# Tuning a minibinder against an archaeal UDP-N-acetylglucosamine 2-epimerase

This site on an archaeal UDP-N-acetylglucosamine 2-epimerase posed a mixed chemical problem. Its loops and helices set lysines and aspartates beside aromatic and aliphatic side chains, so a binder had to cover nonpolar surface without stranding polar groups away from water.

Target sequence: MRRKILVTTGTRAEYGILRPLLRAISNSKKLELFLVVTGMHLSKKYGYTIKEIKKDGFMIYDVVDMIPKDDSLYSMSIELGNGVISFSKILRRLKPDINVILGDRDEMLASAIAAYHMNIPNAHIHGGDRTQGGIDEYNRHAITKISNIHFAATKKSKVRIIKMGEDPKYVFLTGSPSIDEIVSEISTIQDIQKKYDLKLSGNEILLVQHPVTTETDLAEKQILSTLQAVIRTKRKIIAIAPNSDAGNRIIFRHLKSYSKKYPSIRLYASLPRSDYLGMIKNCGLLVGNSSSGIIDASYFDTPVVNIGIRQKGRETGSNVYHVEYFKENLIYETILKALKTKRRTSRTHHIYGQGHASEKIVNCLETIRLNRHLIKKQIFY

Starting minibinder, 67 residues: MSEYEAAEALADRLAAAPDRYSDSELRRLFRRLIRALNVTDFAFENILRQRYGEDSAIYRRFRRLFR

This is the structural model for those sequences.
């Protein structure tokens, strides 16, 4: 009989990290996936990203609406309580063997609270991660203390979980499931060079800059500072258009204008993920504020100049050079420093793992003994 | 038009005038939507409530027919 595994996703970002694991659970002969969709996935404002989950072919077991009626702290607290009620009903009906939780959102805390009250073990992915303060930071560590099984994405996160008094026997260093897609779907340098009519020497700058949604009025000054800095390097620049967030149009307009003026700039509207990853691997430097500058580039040890606040608080590798403000001279000087850094080829510093996180997680979910010792946990120290 | 968009359009049409349909017709159309959306009955009930409201005729009709 297959173990029933409940997984909840509340955001597009969480789903991107979870997707390889969801596939691995679905493909297991010992596990059965039950997927709950909640949070921003159900919001028209955020584009009803539940559609993406359906396009990937996953059956949706249930939905939980936890969208607050207004922006008040009261409404957030009320919706957390409503979430606990909703997840309690789901857990009573389904009776899953393990409740799998990723991250730190209120939806995940609600799920974890309901499960531990019903003696259903929680398995927590990305526990121990350190981010900017606030409710998410508090939730993540609270979920650690009410979880029975811990899948840490990084060595530092594993150490933090153990220092919080969790039994090391149940704390596993797995890496992030998002890396699994990176290792399996990368285009070769030969394919990229042929497809895009490019010669990649390893000296190119890959430019990916998105609007900062809390600073949309600054978007024009920000992209101009970056463009002026990268032009000064005299290197070939491969630029990718910004995402669809507010402020993206002015960024794209300047990228287009500069690509017409400077032959060293090649602008692409979008790239398939496999081609984009191949470019990260084979270019000399990534410049901008993309999350791939922290997660994807760390896998390849590609040097990164990360500018501004968009990725602030995320754990970074030694390949990342931070620039606090979008100022031309600061960006330029940091690019020069980053270009002097040699990539480490003999030993990897893969903060988020080397892939195979989903395999490690699934193996644990298939084999871990579901006994009273797992459920009745004690502080370990 | 994607299969998902076609399902949304059918759901909106049913929500606008559920009384045009017999119980038998509406059960069949709801089952068609459930299969097209690849959801459980529980998920579909909650989607109807979230999209159309708990006071909507389509939500109340679904609850009566699929209880």
């Amino acid at each position: 009989m297959r173990r029933k595994i409940l997984v909840t996703t509340g955001t597009r970002a969480e789903y991107g990290i979870l997707r390889p694991l969801l596939r691995a659970i679905s493909n297991s002969k010992k596990l059965e996936l039950f997927l709950v969709v909640t949070g921003m996935h159900l919001s028209k404002k955020y584009g009803y990203t539940i559609k993406e989950i359906k396009k990937d072919g996953f059956m949706i077991y249930d939905v939980v609406d936890m969208i607050p009626k207004d922006d008040s702290l009261y409404s957030m607290s009320i919706e957390l309580g409503n979430g606990v009620i909703s997840f309690s009903k789901i857990l009573r009906r389904l009776k899953p063997d393990i409740n799998v939780i990723l991250g730190d959102r209120d939806e995940m805390l609600a799920s974890a609270i309901a499960a531990y009250h019903m003696n259903i073990p929680n398995a927590h992915i990305h526990g121990g991660d350190r981010t900017q303060g606030g409710i998410d930071e508090y939730n993540r560590h609270a979920i650690t203390k009410i979880s029975n099984i811990h899948f840490a994405a990084t060595k530092k996160s594993k150490v933090r979980i153990i220092k919080m008094g969790e039994d090391p026997k149940y704390v596993f260093l797995t890496g992030s499931p998002s890396i699994d897609e990176i290792v399996s779907e990368i285009s070769t340098i030969q394919d990229i060079q042929k497809k895009y009519d490019l010669k990649l020497s390893g000296n190119e700058i890959l430019l990916v800059q998105h609007p900062v949604t809390t600073e949309t009025d600054l978007a024009e000054k920000q992209i101009l500072s970056t463009l002026q800095a990268v032009i000064r390097t005299k290197r070939k620049i491969i630029a990718i258009a910004p995402n669809s967030d507010a402020g993206n149009r002015i960024i794209f307009r300047h990228l287009k204008s500069y690509s017409k003026k400077y032959p060293s700039i090649r602008l692409y509207a979008s790239l398939p993920r496999s081609d984009y990853l191949g470019m990260i691997k084979n270019c000399g430097l990534l410049v901008g504020n993309s999350s791939s500058g922290i997660i994807d580039a760390s896998y390849f040890d590609t040097p990164v100049v990360n500018i501004g606040i968009r990725q602030k608080g995320r754990e970074t590798g030694s390949n990342v050079y931070h620039v606090e403000y979008f100022k031309e001279n600061l960006i330029y000087e940091t690019i020069l420093k980053a270009l002097k850094t040699k990539r480490r080829t003999s030993r990897t510093h893969h903060i988020y793992g080397q892939g195979h996180a989903s395999e490690k997680i699934v193996n644990c979910l298939e084999t871990i003994r579901l006994n009273r010792h797992l459920i009745k946990k004690q502080i370990f120290y | 038009m994607s299969e998902y968009e076609a399902a949304e359009a059918l759901a909106d049409r049913l929500a606008a005038a559920p009384d045009r349909y017999s119980d038998s017709e509406l059960r069949r159309l709801f089952r068609r939507l459930i299969r097209a959306l690849n959801v459980t009955d529980f998920a579909f009930e909650n989607i109807l409530r979230q999209r159309y409201g708990e006071d909507s005729a389509i939500y109340r009709r679904f609850r009566r027919l699929f209880r």

All structures and binding outcomes here were predicted, with no affinity measurements behind them. Target residues are labelled as such, and all others belong to the binder. Each mutant was made from, and compared with, the working design, the best one up to that point.

## The first helix, the contact loop and its neighbors

Mutant 1 combined Y4R and V39I, and predicted affinity decreased sharply. Y4, in the first helix, had rested against target K51, while V39, in the loop before the third helix, had only grazed target I60. The mutant could not be placed reliably. Arginine may have been repelled by the lysine, though the larger isoleucine could also have disturbed the loop.

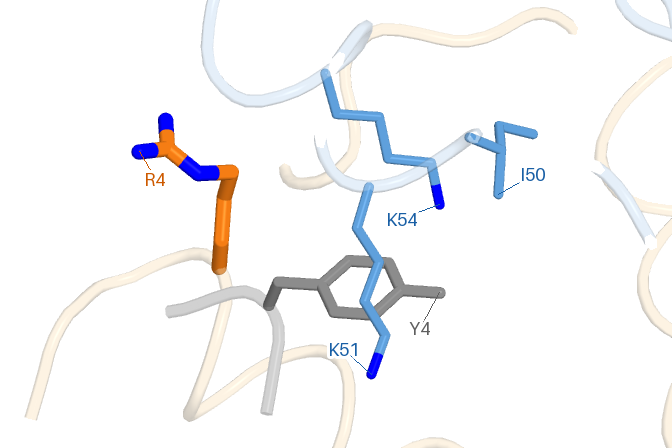
Y4R near target I50, K51 and K54, with the old side chain gray, the new one orange and target residues blue. Only one of the repeated predictions is pictured each time, with dashes for its possible hydrogen bonds; only those that persist from model to model count as bonds in the text.

Mutant 2 carried E8Y, T40Y, F42W and N46I, and the modelled interface deteriorated severely, leaving no dependable pose. E8 had made no lasting contact, but T40 had hydrogen-bonded to the backbone of target I60 and Y61. F42 had leaned on target R93, and N46 had hydrogen-bonded to target D62 and the backbone of target V63. Added bulk and lost polar groups were both plausible causes.

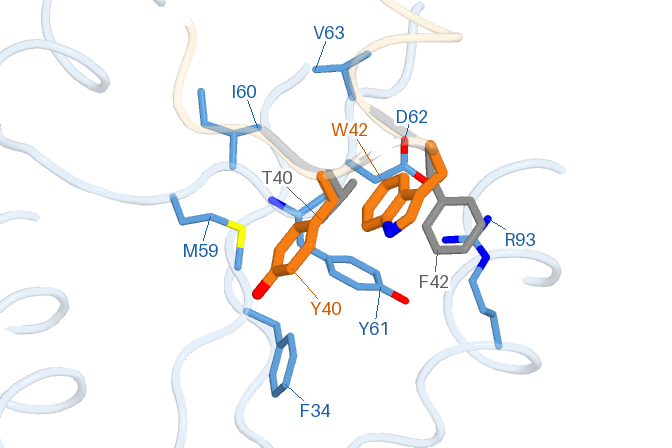
T40Y and F42W laid onto the earlier pose, near target M59, I60, Y61 and R93.

## Along the first helix

Y4F and R51V, in mutant 3, were predicted to strengthen binding. F4 kept the contact with target K51 and added target I50, suggesting that a ring without a hydroxyl suited this nonpolar patch. V51 gave up the arginine's glancing contact with target Y48, and Q50 moved its hydrogen bond from the backbone of target L42 to that of target M40. Neither change was tested alone, and both entered the working design.

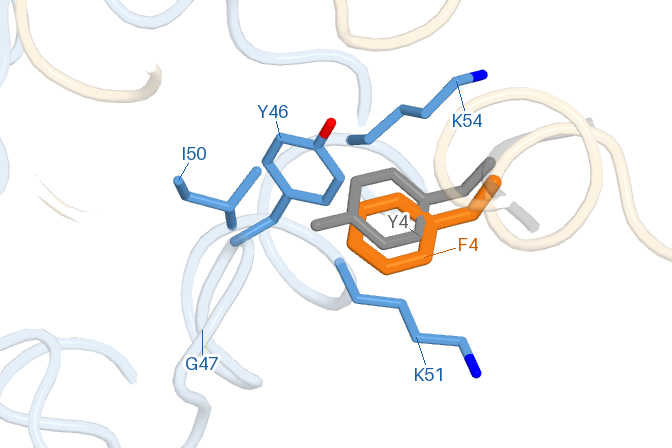
Y4F beside target Y46, I50 and K51.

With S2D and A11L in mutant 4, the modelled interaction got stronger. A11 had made no steady contact, whereas the longer leucine reached target Y46, plausibly covering part of its ring. Position 2 had no steady partner before or after, and Q50 lost its bond to target M40. Both changes were carried forward.

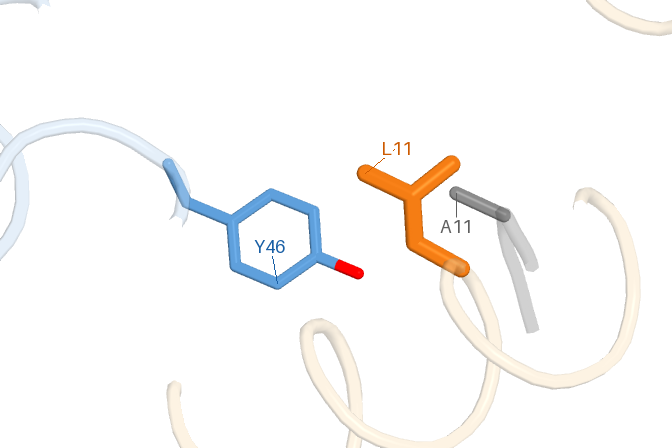
A11L beside target Y46.

Mutant 5, with E5I and E8Q, was expected to be a much weaker binder. E5 had formed a salt bridge with target K51, and isoleucine offered nothing in its place. Position 8 shifted from target Y46 to target Y48. Removing negative charge beside a lysine-rich surface probably outweighed the new contacts of A36 with target K54 and A43 with target I60.

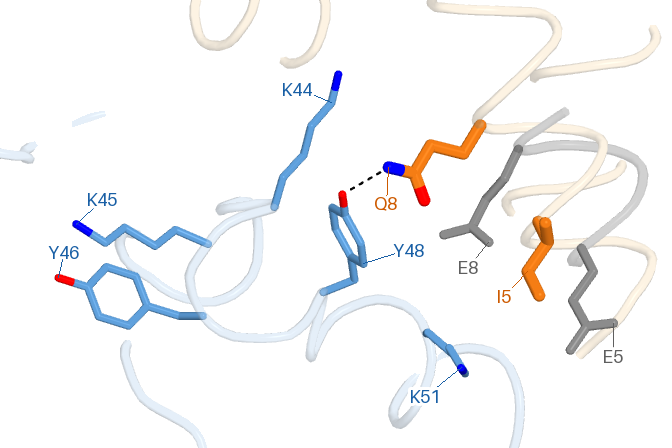
E5I and E8Q near target K45, Y46, Y48 and K51.

## Around the start of the third helix

Mutant 6 introduced F42Y and A43K, which were predicted to weaken binding greatly. F42 had lain against target R93 and A43 against target D62. Lysine might seem a natural partner for that aspartate, but no credible complex emerged. It may have lacked room, or been repelled by target R93.

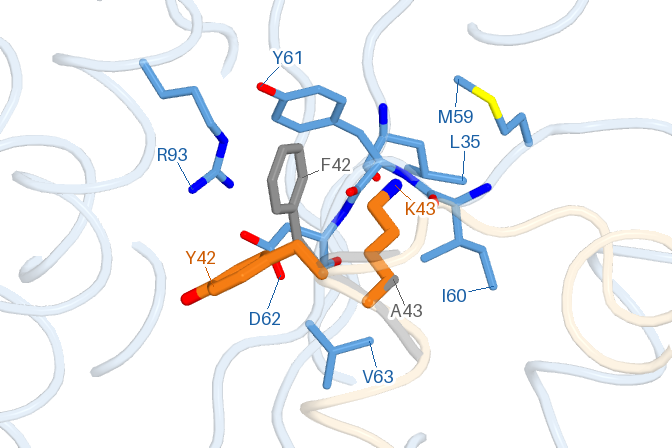
F42Y and A43K laid onto the earlier pose, near target Y61, D62 and R93.

For mutant 7, E5W and N46I, predicted affinity fell steeply, and the binder's position became uncertain. Tryptophan could not reproduce the E5 salt bridge with target K51, nor isoleucine the N46 hydrogen bonds with target D62 and V63. Either loss might have been responsible.

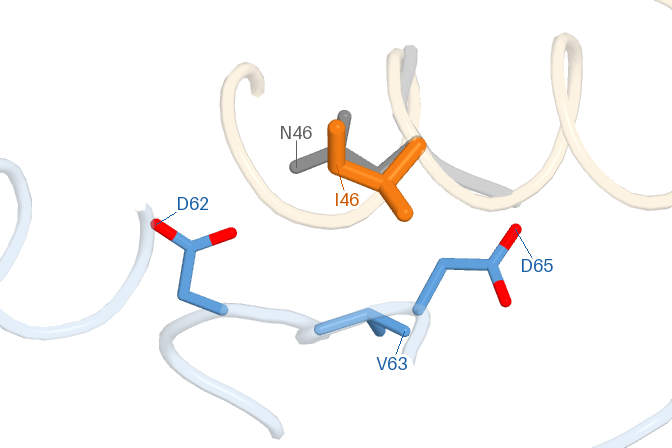
N46I beside target D62, V63 and D65.

Mutant 8 paired D12F with A43W, and the modelled interaction got far weaker. D12 had lacked a steady partner, whereas the A43 methyl group had sat directly against target D62. Crowding by tryptophan seemed the likelier cause, although there was no trustworthy pose to confirm it.

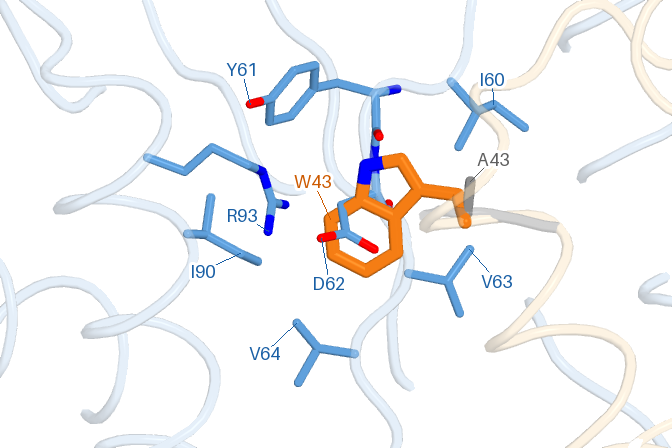
A43W laid onto the earlier pose, among target I60, Y61, D62 and V63.

D12M and A43Y, in mutant 9, were also predicted to weaken binding severely, with no settled placement. Another ring in the space beside target D62 fitted the crowding interpretation, but this mutant too had lost the negative charge at position 12.

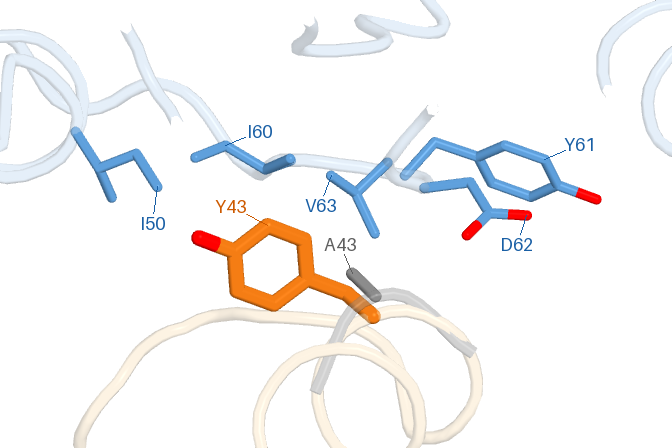
A43Y near target I60, Y61, D62 and V63.

## The contact loop

Mutant 10 combined F4Y, A36E, N38V and T40E, and the modelled interface deteriorated drastically. N38 and T40 had both paired backbone to backbone with target I60, with further hydrogen bonds to the backbone of target F58 and Y61, respectively. Valine's side chain cannot hydrogen-bond, and glutamate may have been too long for this arrangement. Without a reliable pose, these effects could not be separated from those at F4, against target I50 and K51, or A36, which had brushed target K54.

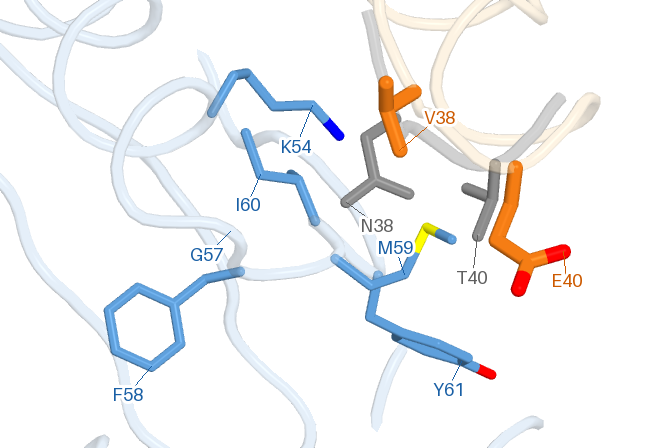
N38V and T40E alongside target F58, M59, I60 and Y61.

## Across the helices

Mutant 11, carrying F42K and A43W, was expected to be a far weaker binder and found no convincing position. Lysine put a positive charge where phenylalanine had met target R93, and tryptophan again replaced the small residue against target D62. Every enlargement of A43 had accompanied a large predicted loss, though always alongside another change.

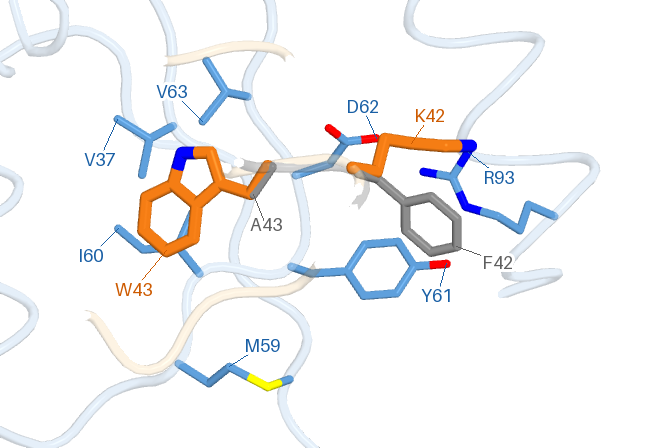
F42K and A43W laid onto the earlier pose, near target Y61, D62 and R93.

Mutant 12 brought together S24A, L26F, I34M and N46S, and predicted affinity increased. S46 kept the hydrogen bonds to target D62 and the backbone of target V63, and also nestled against that valine. A43 gained contact with target I60 and a backbone hydrogen bond with target Y61. The shorter serine may have let the helix sit closer. The other changes, in the second helix, made no steady target contact but could have adjusted the fold. All four joined the working design.

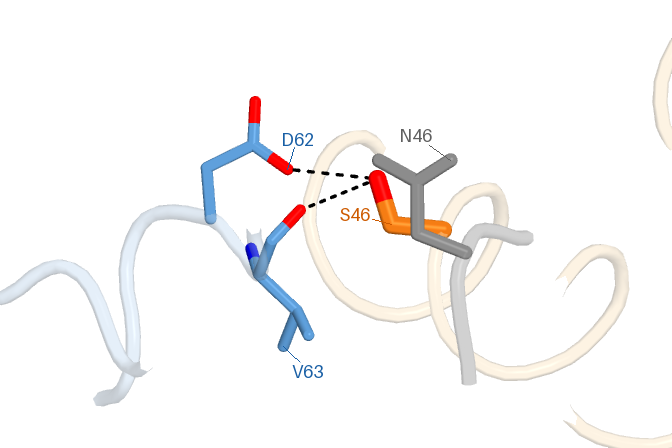
N46S beside target D62 and V63.

E8R and L11I, in mutant 13, left predicted affinity essentially unchanged. Both positions lost contact with target Y46, as did F4, and R8 only skimmed target K44 and Y48. A salt bridge that D12 had by then formed with target K45 also disappeared. The contacts did not explain why this cost so little, and the changes were not kept.

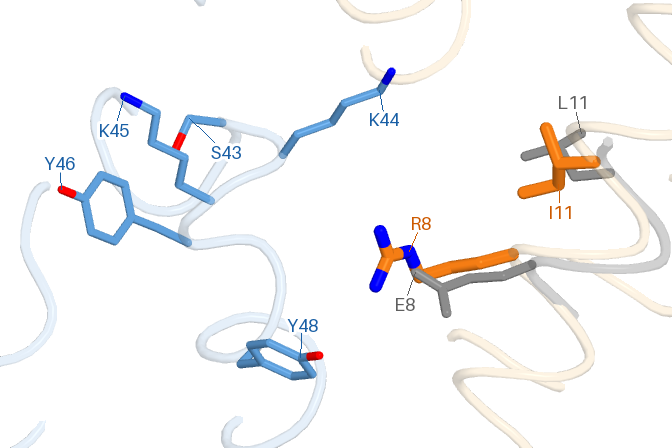
E8R and L11I near target K44, K45, Y46 and Y48.

With E8R and S46Y in mutant 14, the modelled interaction got weaker. R8 lost contact with target Y46. The new tyrosine reached target L42 and hydrogen-bonded to target D65 and the backbone of target M40, but gave up serine's bonds to target D62 and V63. Although F42 gained contact with target D62, A43 lost its backbone bond to target Y61, I47 left target V63, and D12 lost its salt bridge. Since E8R had been tolerated in mutant 13, the likelier explanation was that tyrosine displaced the third helix.

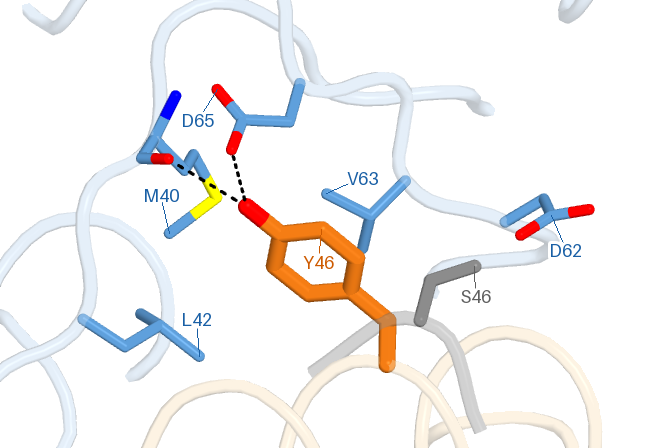
S46Y among target M40, L42, D62, V63 and D65.

## The whole interface

The best design was mutant 12, expected to be a much stronger binder than the start. It carried S2D, Y4F, A11L, S24A, L26F, I34M, N46S and R51V, and its interface was modelled with confidence.

Final sequence: MDEFEAAEALLDRLAAAPDRYSDAEFRRLFRRLMRALNVTDFAFESILRQVYGEDSAIYRRFRRLFR

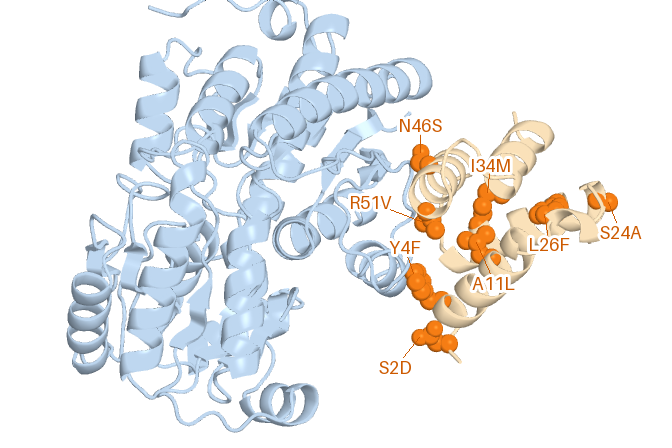
The final complex, with the target pale blue, the binder pale orange and side chains that differ from the start as orange spheres.

The predictions favored short polar residues, N38 and T40, bonding along the backbone of target F58, I60 and Y61. In the third helix they favored aromatic F42 against target Y61 and R93, tiny A43, and a small hydrogen-bonding residue at 46 facing target D62 and V63.

On the first helix, the favored design set nonpolar F4 against target Y46, I50 and K51, with L11 adding an apparently dispensable contact. Acidic residues seemed to suit the nearby lysines: in the final model D2, E3 and D12 paired with target K51, K54 and K45, respectively.

Although no change was tested alone, the predictions argued against enlarging A43, placing isoleucine or tyrosine at 46, replacing the loop's short polar residues, or stripping the acids from positions 5 and 8 together.